# Substitutions in a minibinder against a bacterial YHS domain protein

The target is a bacterial YHS domain protein, and the chain shown may be one domain of it.

Target sequence: MLTKRQFLIGTATALATAPLAAPALAAEPPVFSDRGAAIRGYDPVAYFTLGEPTEGSDAFTHDWNGVTWRFASDAHRAAFAADPVAYAPQFGGYCAWAVAEGYTASTIPEAWRIVDGKLYMNFSRRVQRRWERDIPGNIARGNANWPQVLA

Starting design, a minibinder of 72 residues: MSPYERYLTEFIAEKKQFLRDTQADLRAILRKPKGARSARDKTLAKDYRVFIRIYRRNIRDAKAERRRVRAQ

In silico complex, binder last:
């Protein structure tokens, strides 16, 4: 006797006419954006070079991963364009604590931390402090949930 | 009360406070007419609902753990 899972798999593979499921859930975009700009228009490179939240401008932009990124200088734009993965925040710039808990949430520019050369952002300074109580554990859980948490 | 039970009790109290504060913030947005809610308000409301779910789970799990500690 086939299991329910084997029956469903067999039905789906045996029937080219398997029912087309309506989208049950809208997927979250892979990058948190606000008004068309990644991470509220803040410069992701500046966190590494200046150590503080720095607004980008429309004068220096780069499109990557489905969204426009803004930079405070052409040098920062060029650095990001050459290696976006080195500077883009982990978890698409969604709240690192929410991702560790299995959800997505927005972030603010002021709630940030670099750990082992990787940028993490959080919803608020208070949520940031919660996340910082177990940085290795929250990173591990976030990595386990990412990118499936977007579905 | 053991140090672990005290920790759980303080953890629960803290998460209950975060839950109350988050519920209040959500209510403040929802009191606005729908036409007066900004795009930022809509994002915040979604996020507050996420955090309400998280804090409720944290409280539930910590209470269950405290019951185990008390019953041992």
């Amino acid at each position: 006797m086939l299991t329910k899972r084997q029956f469903l798999i067999g039905t789906a593979t045996a029937l080219a006419t398997a029912p087309l499921a309506a989208p049950a859930l809208a997927a979250e975009p892979p990058v948190f954006s606000d008004r068309g700009a990644a991470i509220r228009g803040y410069d992701p490179v500046a966190y590494f070079t200046l150590g503080e939240p720095t607004e980008g401008s429309d004068a220096f932009t780069h499109d990557w991963n489905g969204v426009t990124w803004r930079f405070a200088s052409d040098a920062h734009r060029a650095a990001f364009a050459a290696d976006p993965v080195a500077y883009a925040p982990q978890f698409g710039g969604y709240c690192a604590w929410a991702v560790a808990e299995g959800y997505t949430a927005s972030t603010i520019p002021e709630a940030w931390r670099i750990v082992d050369g990787k940028l993490y952002m959080n919803f608020s300074r208070r949520v940031q402090r919660r996340w910082e109580r177990d940085i290795p554990g929250n990173i591990a859980r976030g990595n386990a949930n990412w990118p499936q948490v977007l579905a | 009360m053991s140090p672990y039970e005290r920790y759980l009790t303080e953890f629960i109290a803290e998460k209950k406070q975060f839950l109350r504060d988050t519920q209040a913030d959500l209510r403040a947005i929802l009191r606005k007419p729908k036409g007066a809610r900004s795009a930022r308000d809509k994002t915040l409301a979604k996020d507050y609902r996420v955090f309400i779910r998280i804090y409720r789970r944290n409280i539930r799990d910590a209470k269950a753990e405290r019951r185990r500690v008390r019953a041992q």

The site on the target combines a largely nonpolar patch (Cys95, Trp97, Ala98, Tyr103, Ala105, Phe123 and Val127) with the polar Glu101 and Ser106 and a helical stretch bearing Arg126, Arg130 and Arg133. The binder faces it with two helices.

All structures and outcomes are computed predictions, with no experimental confirmation. Each mutant is made from, and compared with, the working design, meaning the highest-ranked sequence up to that point.

## Lysine 15 to arginine and tyrosine 55 to phenylalanine

Lys15, on the binder's first helix, has no steady partner, and Tyr55, on the second, grazes target Trp97. This mutant is predicted to bind better and becomes the working design.

Arg15 lightly touches target Trp97, and Phe55 target Arg130. Binder Pro3 and Tyr4 also gain contacts with the target's N-terminal segment, which may contribute, but neither substitution can be credited alone.

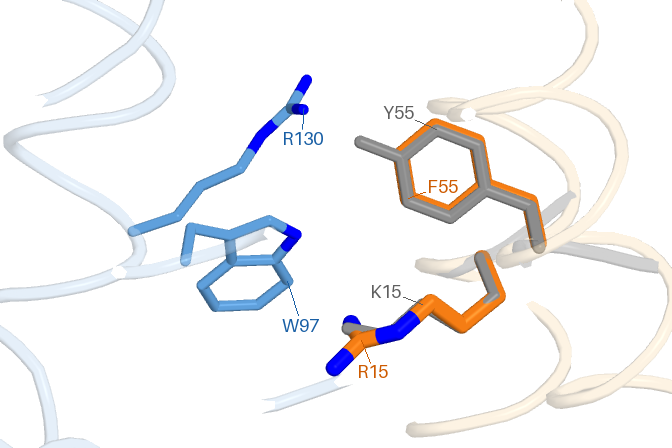
Lysine 15 to arginine and tyrosine 55 to phenylalanine, with the old binder laid onto the new pose, old side chains gray, new ones orange, and target Trp97 and Arg130 blue. These views use one predicted model apiece and draw its polar contacts as dashes; the discussion ignores those that don't recur across predictions.

## Aspartate 47 to asparagine and tyrosine 48 to phenylalanine

On the second helix, Asp47 hydrogen-bonds to the backbone and side chain of target Ser106 and lies against Ala105 and Phe123. Binder Tyr48 also rests on target Phe123. The modelled interface after these substitutions is plausibly far less stable, and the working design stays.

Both new residues keep the old contacts, so these do not explain the loss. Neutral asparagine may accept weaker hydrogen bonds than aspartate, though the missing tyrosine hydroxyl could also matter.

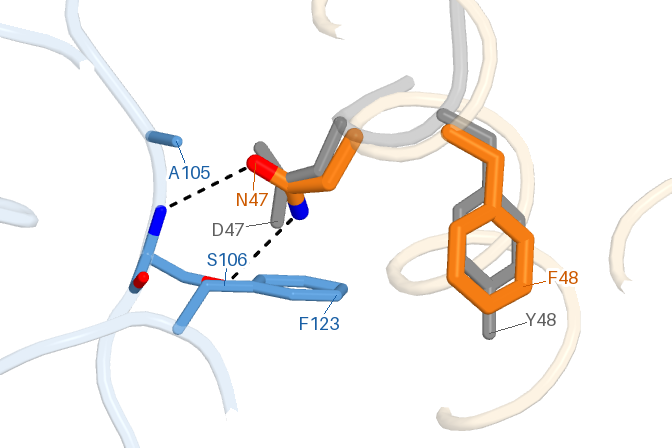
Aspartate 47 to asparagine and tyrosine 48 to phenylalanine, with target Ala105, Ser106 and Phe123.

## Aspartate 47 to alanine

Here Asp47, the partner of target Ser106, changes alone. Compared with the working design, alanine is predicted to reduce affinity greatly, and it is not kept.

The binder can no longer be placed with confidence. A methyl side chain cannot form hydrogen bonds, which suggests that the carboxylate anchors the second helix to this target loop.

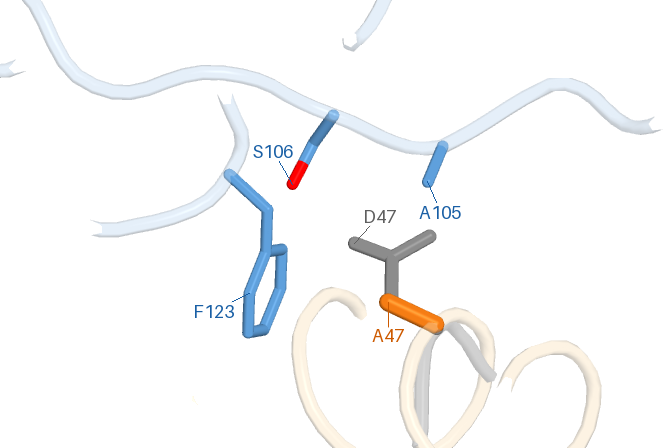
Aspartate 47 to alanine, laid onto the earlier pose, with target Ala105, Ser106 and Phe123.

## Aspartate 47 to serine and alanine 62 to serine

Asp47 bonds to target Ser106, while Ala62, further along the same helix, brushes target Met1. This mutant is predicted to bind far worse and is set aside.

Its pose is uncertain. Serine is probably a poor stand-in for the longer, charged aspartate, although the effect of position 62 is not separated.

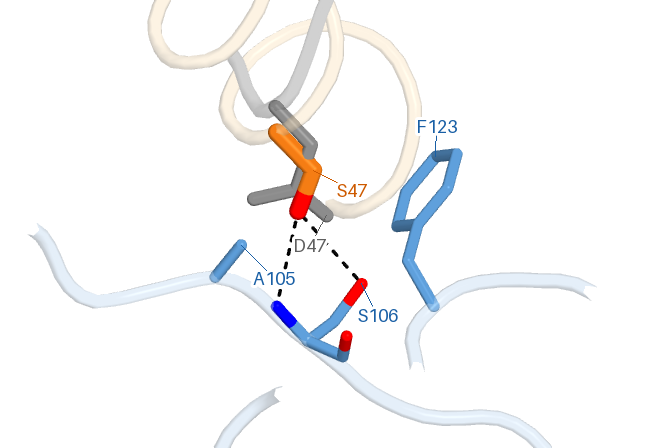
Aspartate 47 to serine, with target Ala105, Ser106 and Phe123.

## Lysine 46 to valine and tyrosine 48 to glycine

On the second helix, Lys46 forms a salt bridge with target Glu28, and Tyr48 rests on target Phe123. The modelled interface after this pair is plausibly much less stable, so neither is kept.

No reliable pose emerges. Valine lacks the charge, glycine lacks the ring, and both favor helices less than the residues they replace. Any of these differences could contribute.

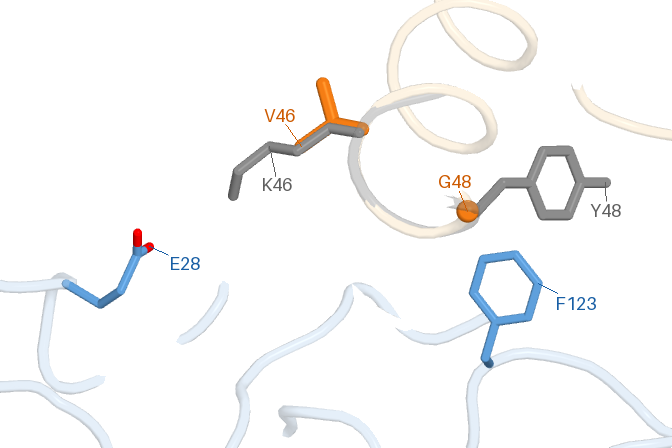
Lysine 46 to valine and tyrosine 48 to glycine, laid onto the earlier pose, with target Glu28 and Phe123.

## Leucine 8 to phenylalanine and phenylalanine 51 to methionine

Leu8, on the first helix, contacts target Met1, and Phe51, on the second, sits among target Trp97, Ala105 and Phe123. The pair is predicted to reduce affinity sharply, leaving the working design unchanged.

The binder's placement becomes unclear. Flexible methionine may fill this aromatic patch less well than a flat ring, but added bulk at position 8 could also be responsible.

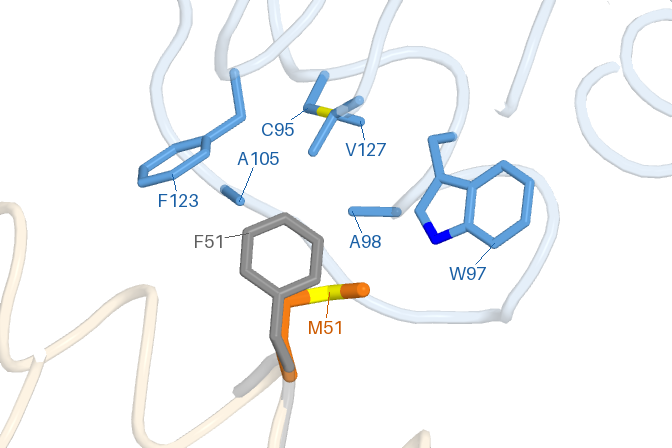
Phenylalanine 51 to methionine, laid onto the earlier pose, with target residues including Trp97, Ala105 and Phe123.

## Phenylalanine 11 to leucine

Phe11, on the first helix, lies against target Met1. The leucine mutant is predicted to bind far worse and is dropped.

Leu11 has no steady partner, and binder Tyr4 loses its contacts with target Leu2, Thr3 and Lys4. In this pose, the ring may help hold the target's N-terminal segment against the binder.

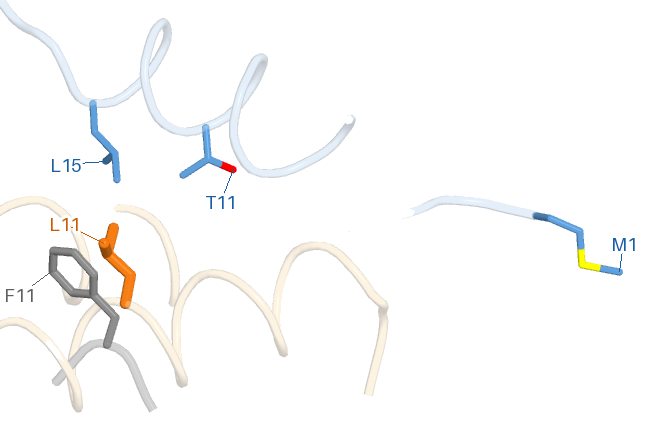
Phenylalanine 11 to leucine, with target Met1, Thr11 and Leu15.

## Arginine 40 to tryptophan and aspartate 47 to tryptophan

Binder Arg40, on the second helix, sits near the like charge of the target's own Arg40, and binder Asp47 bonds to target Ser106. With both tryptophans, the modelled interface is plausibly far less stable, and the working design stands.

The complex has no dependable pose. Any relief of repulsion is probably outweighed by replacing the carboxylate at position 47 with a bulky ring.

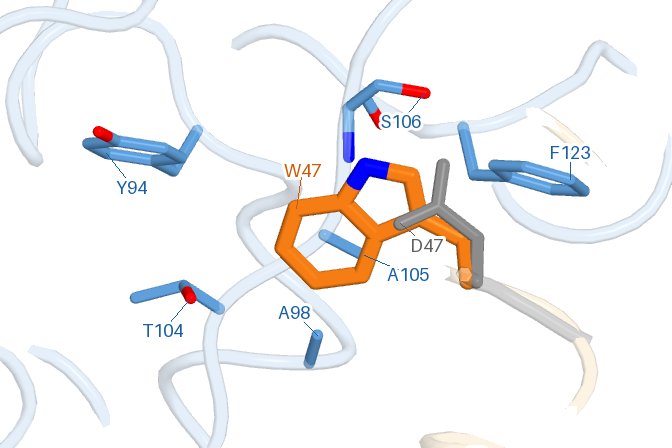
Aspartate 47 to tryptophan, laid onto the earlier pose, with target residues including Ala105, Ser106 and Phe123.

## Leucine 8 to isoleucine and arginine 53 to phenylalanine

Leu8 contacts target Met1, and Arg53, on the second helix, just reaches target Tyr103. These substitutions are predicted to reduce affinity greatly and are not carried forward.

Phe53 settles against target Tyr103, but Ile8 has no steady contact. The pose shifts, and binder Pro3 and Tyr4 lose contacts with the target's N-terminal segment while others form. This rearrangement may cost more than the aromatic contact returns.

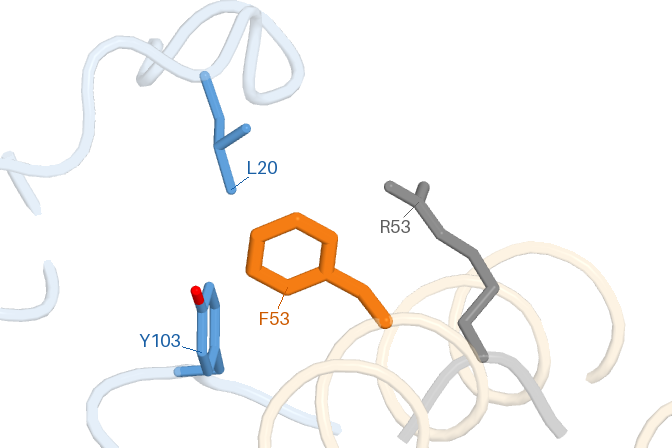
Arginine 53 to phenylalanine, with target Leu20 and Tyr103.

## Arginine 15 to leucine

Binder Arg15 makes only glancing contact with target Trp97. The leucine mutant is predicted to bind better and becomes the working design.

Leu15 only brushes target Arg130, but the pose shifts. Binder Phe11 now lies against that arginine, Glu14 forms a salt bridge with it, and Phe18 meets target Arg126, while binder Pro3 and Tyr4 lose contacts with the target's N-terminal segment. Removing a positive charge probably lets the first helix settle against the target's arginines.

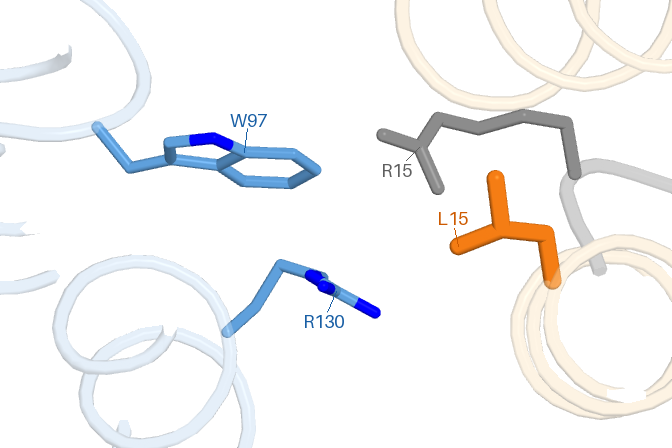
Arginine 15 to leucine, with target Trp97 and Arg130.

## Leucine 15 to valine and asparagine 58 to aspartate

Leu15 grazes target Arg130, and Asn58, on the second helix, hydrogen-bonds to target Glu101. The modelled interface after this pair is plausibly less stable, and neither is kept.

Val15 retains the light contact. Asp58 pairs with target Arg130 but brings a negative charge near target Glu101, and binder Glu14 loses its bridge to that arginine. Repulsion and competition may explain the decline, though valine's lower helix propensity could contribute.

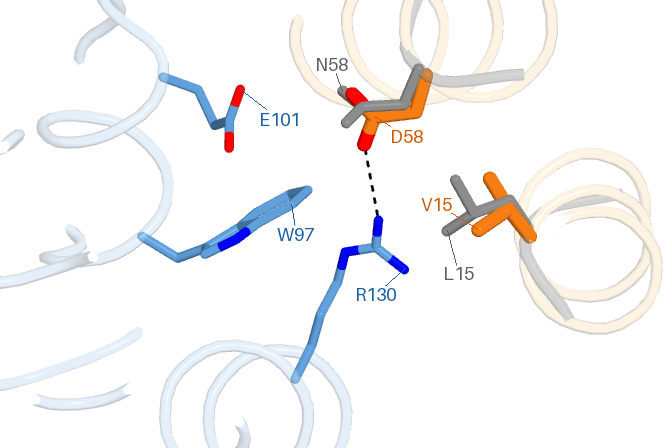
Leucine 15 to valine and asparagine 58 to aspartate, with the old binder laid onto the new pose beside target Trp97, Glu101 and Arg130.

## Aspartate 47 to alanine and phenylalanine 51 to glutamate

Asp47 still bonds to target Ser106, and Phe51 is now surrounded by target Cys95, Trp97, Ala98, Ala105, Phe123 and Val127. The pair is predicted to reduce affinity steeply and is discarded.

No trustworthy pose results. Alanine at position 47 was already damaging alone, and burying a charge in a nonpolar pocket probably adds a penalty.

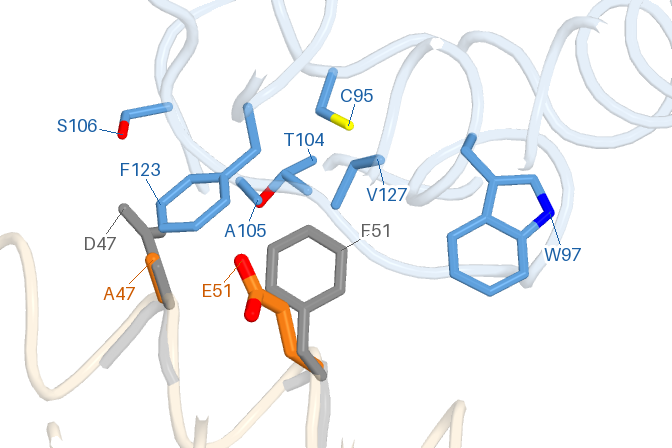
Aspartate 47 to alanine and phenylalanine 51 to glutamate, laid onto the earlier pose, with target residues including Trp97, Ser106 and Phe123.

## Aspartate 61 to glutamine

Asp61, late in the second helix, has no consistent target contact. The glutamine mutant is predicted to bind about equally well, and the working design keeps aspartate.

Gln61 finds no partner either, which suggests that this position lies outside the interface.

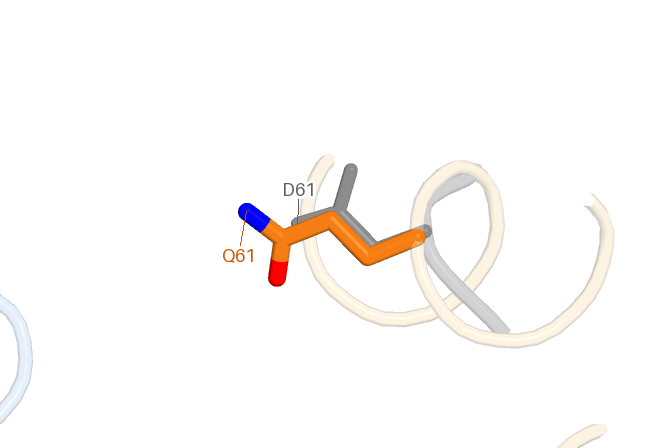
Aspartate 61 to glutamine, with no target residue close enough to be drawn.

## Aspartate 21 to glutamate

Asp21, on the first helix, forms a salt bridge with target Arg126. The modelled interface after this substitution is plausibly as stable as before, and aspartate stays.

Glu21 makes the same bridge, the flexible arginine presumably accommodating the extra length.

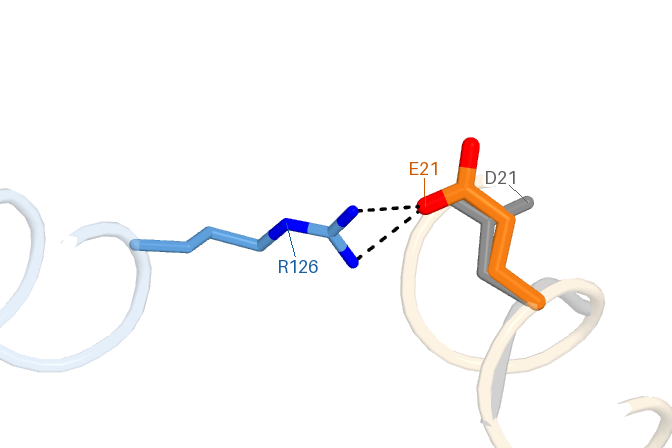
Aspartate 21 to glutamate, with the old binder laid onto the new pose beside target Arg126.

## Phenylalanine 11 to aspartate and phenylalanine 55 to tyrosine

Phe11 rests on target Arg130, and Phe55 on target Trp97. Compared with the working design, the pair is predicted to enhance affinity, and both substitutions are carried forward.

Asp11 forms salt bridges with target Arg130 and Arg133, while Tyr55, the starting residue restored, keeps the contact with target Trp97. Binder Leu15 and Phe18 also close against target Arg130. Charge pairing is a likely contributor now that position 11 faces arginines, but it is not isolated from the change at position 55.

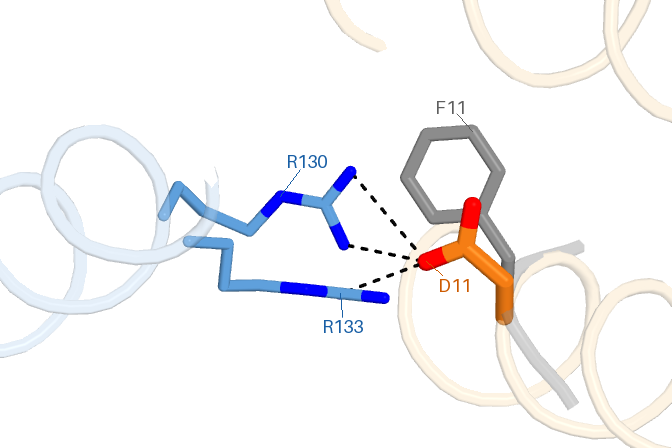
Phenylalanine 11 to aspartate, with target Arg130 and Arg133.

## Aspartate 11 to leucine and isoleucine 54 to tryptophan

Asp11 bridges target Arg130 and Arg133, and Ile54, on the second helix, fits among target Trp97, Glu101 and Tyr103. This mutant is predicted to bind far worse and is set aside.

Its position on the target is uncertain. Leucine cannot form the salt bridges, and tryptophan may be too large for the space, so either could account for the loss.

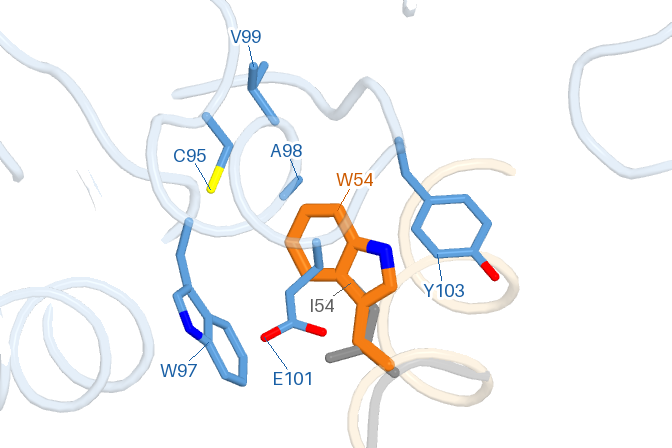
Isoleucine 54 to tryptophan, laid onto the earlier pose, with target residues including Trp97, Glu101 and Tyr103.

## Arginine 57 to tyrosine

Arg57, on the second helix, forms a salt bridge with target Glu101 and hydrogen-bonds to its backbone, but also lies near target Arg141. With tyrosine, the modelled interface is plausibly about as stable as before, and arginine stays.

Tyr57 only skims target Tyr103. The lost bonds may be worth little, or relief of the repulsion between arginines may offset them.

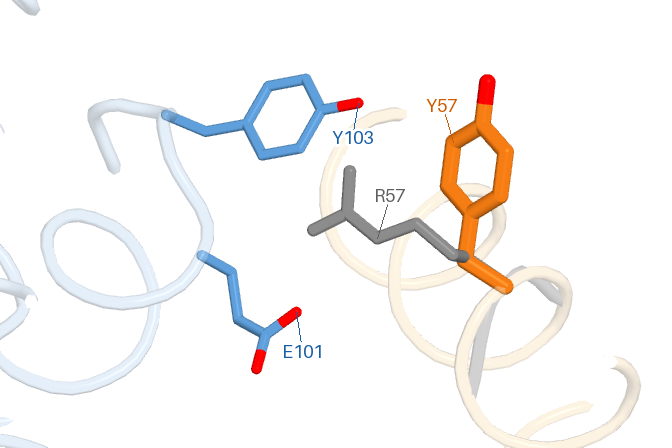
Arginine 57 to tyrosine, with target Glu101 and Tyr103.

## Aspartate 11 to glutamate and arginine 40 to aspartate

Asp11 pairs with target Arg130 and Arg133, and binder Arg40 remains near target Arg40. The substitutions are predicted to roughly preserve affinity, and the working design is unchanged.

Glu11 keeps both bridges. Asp40 pairs with target Arg35 but approaches target Asp34, and binder Asn58 loses its hydrogen bond to target Glu101. Either acid appears to serve at position 11, while the other gains and losses may cancel.

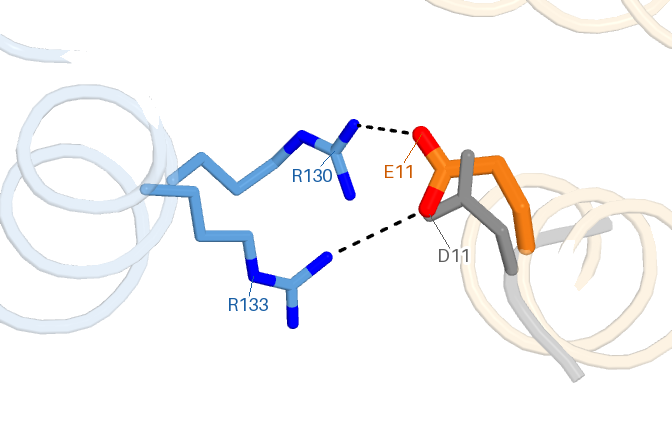
Aspartate 11 to glutamate, with target Arg130 and Arg133.

## The final design and what the target favors

The best design overall is: MSPYERYLTEDIAELKQFLRDTQADLRAILRKPKGARSARDKTLAKDYRVFIRIYRRNIRDAKAERRRVRAQ

It differs from the start by phenylalanine 11 to aspartate and lysine 15 to leucine. It is predicted to bind far better than the starting design, with a confidently modelled interface.

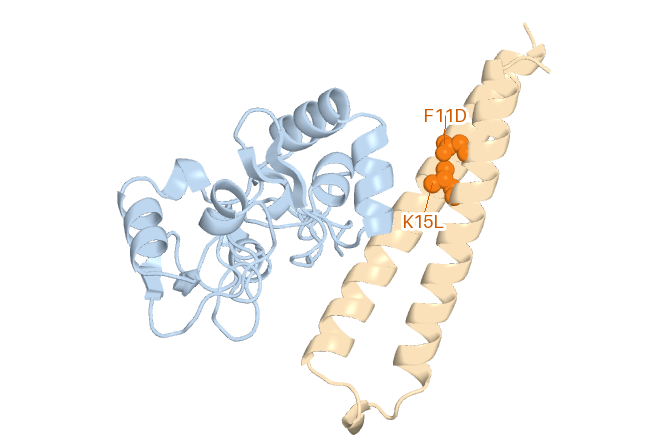
The final complex, with the target pale blue, the binder pale orange and the side chains that differ from the start as orange spheres.

On the binder's second helix, the predictions favor aspartate at position 47, hydrogen-bonded to target Ser106. Every mutant lacking it fares far worse, including the single alanine substitution. They also favor Phe51 in the nonpolar pocket, Tyr48 against target Phe123, the moderately sized Ile54 beside target Trp97 and Tyr103, and neutral Asn58 near target Glu101, although this evidence comes from paired substitutions.

On the first helix, the predictions favor acids at positions 11, 14 and 21 facing target Arg126, Arg130 and Arg133, with the binder's nonpolar Leu15 and Phe18 lying against that stretch. Either acid appears acceptable at 11 and 21, whereas the roles of 14 and 18 rest on contacts alone. Binder positions 40, 57 and 61 show some latitude.

The predictions argue against a positive charge at binder position 15 and against removing the carboxylate at 47. Less certainly, they disfavor glycine at 48, loss of the ring at 51, extra bulk at 54 and an acid at 58.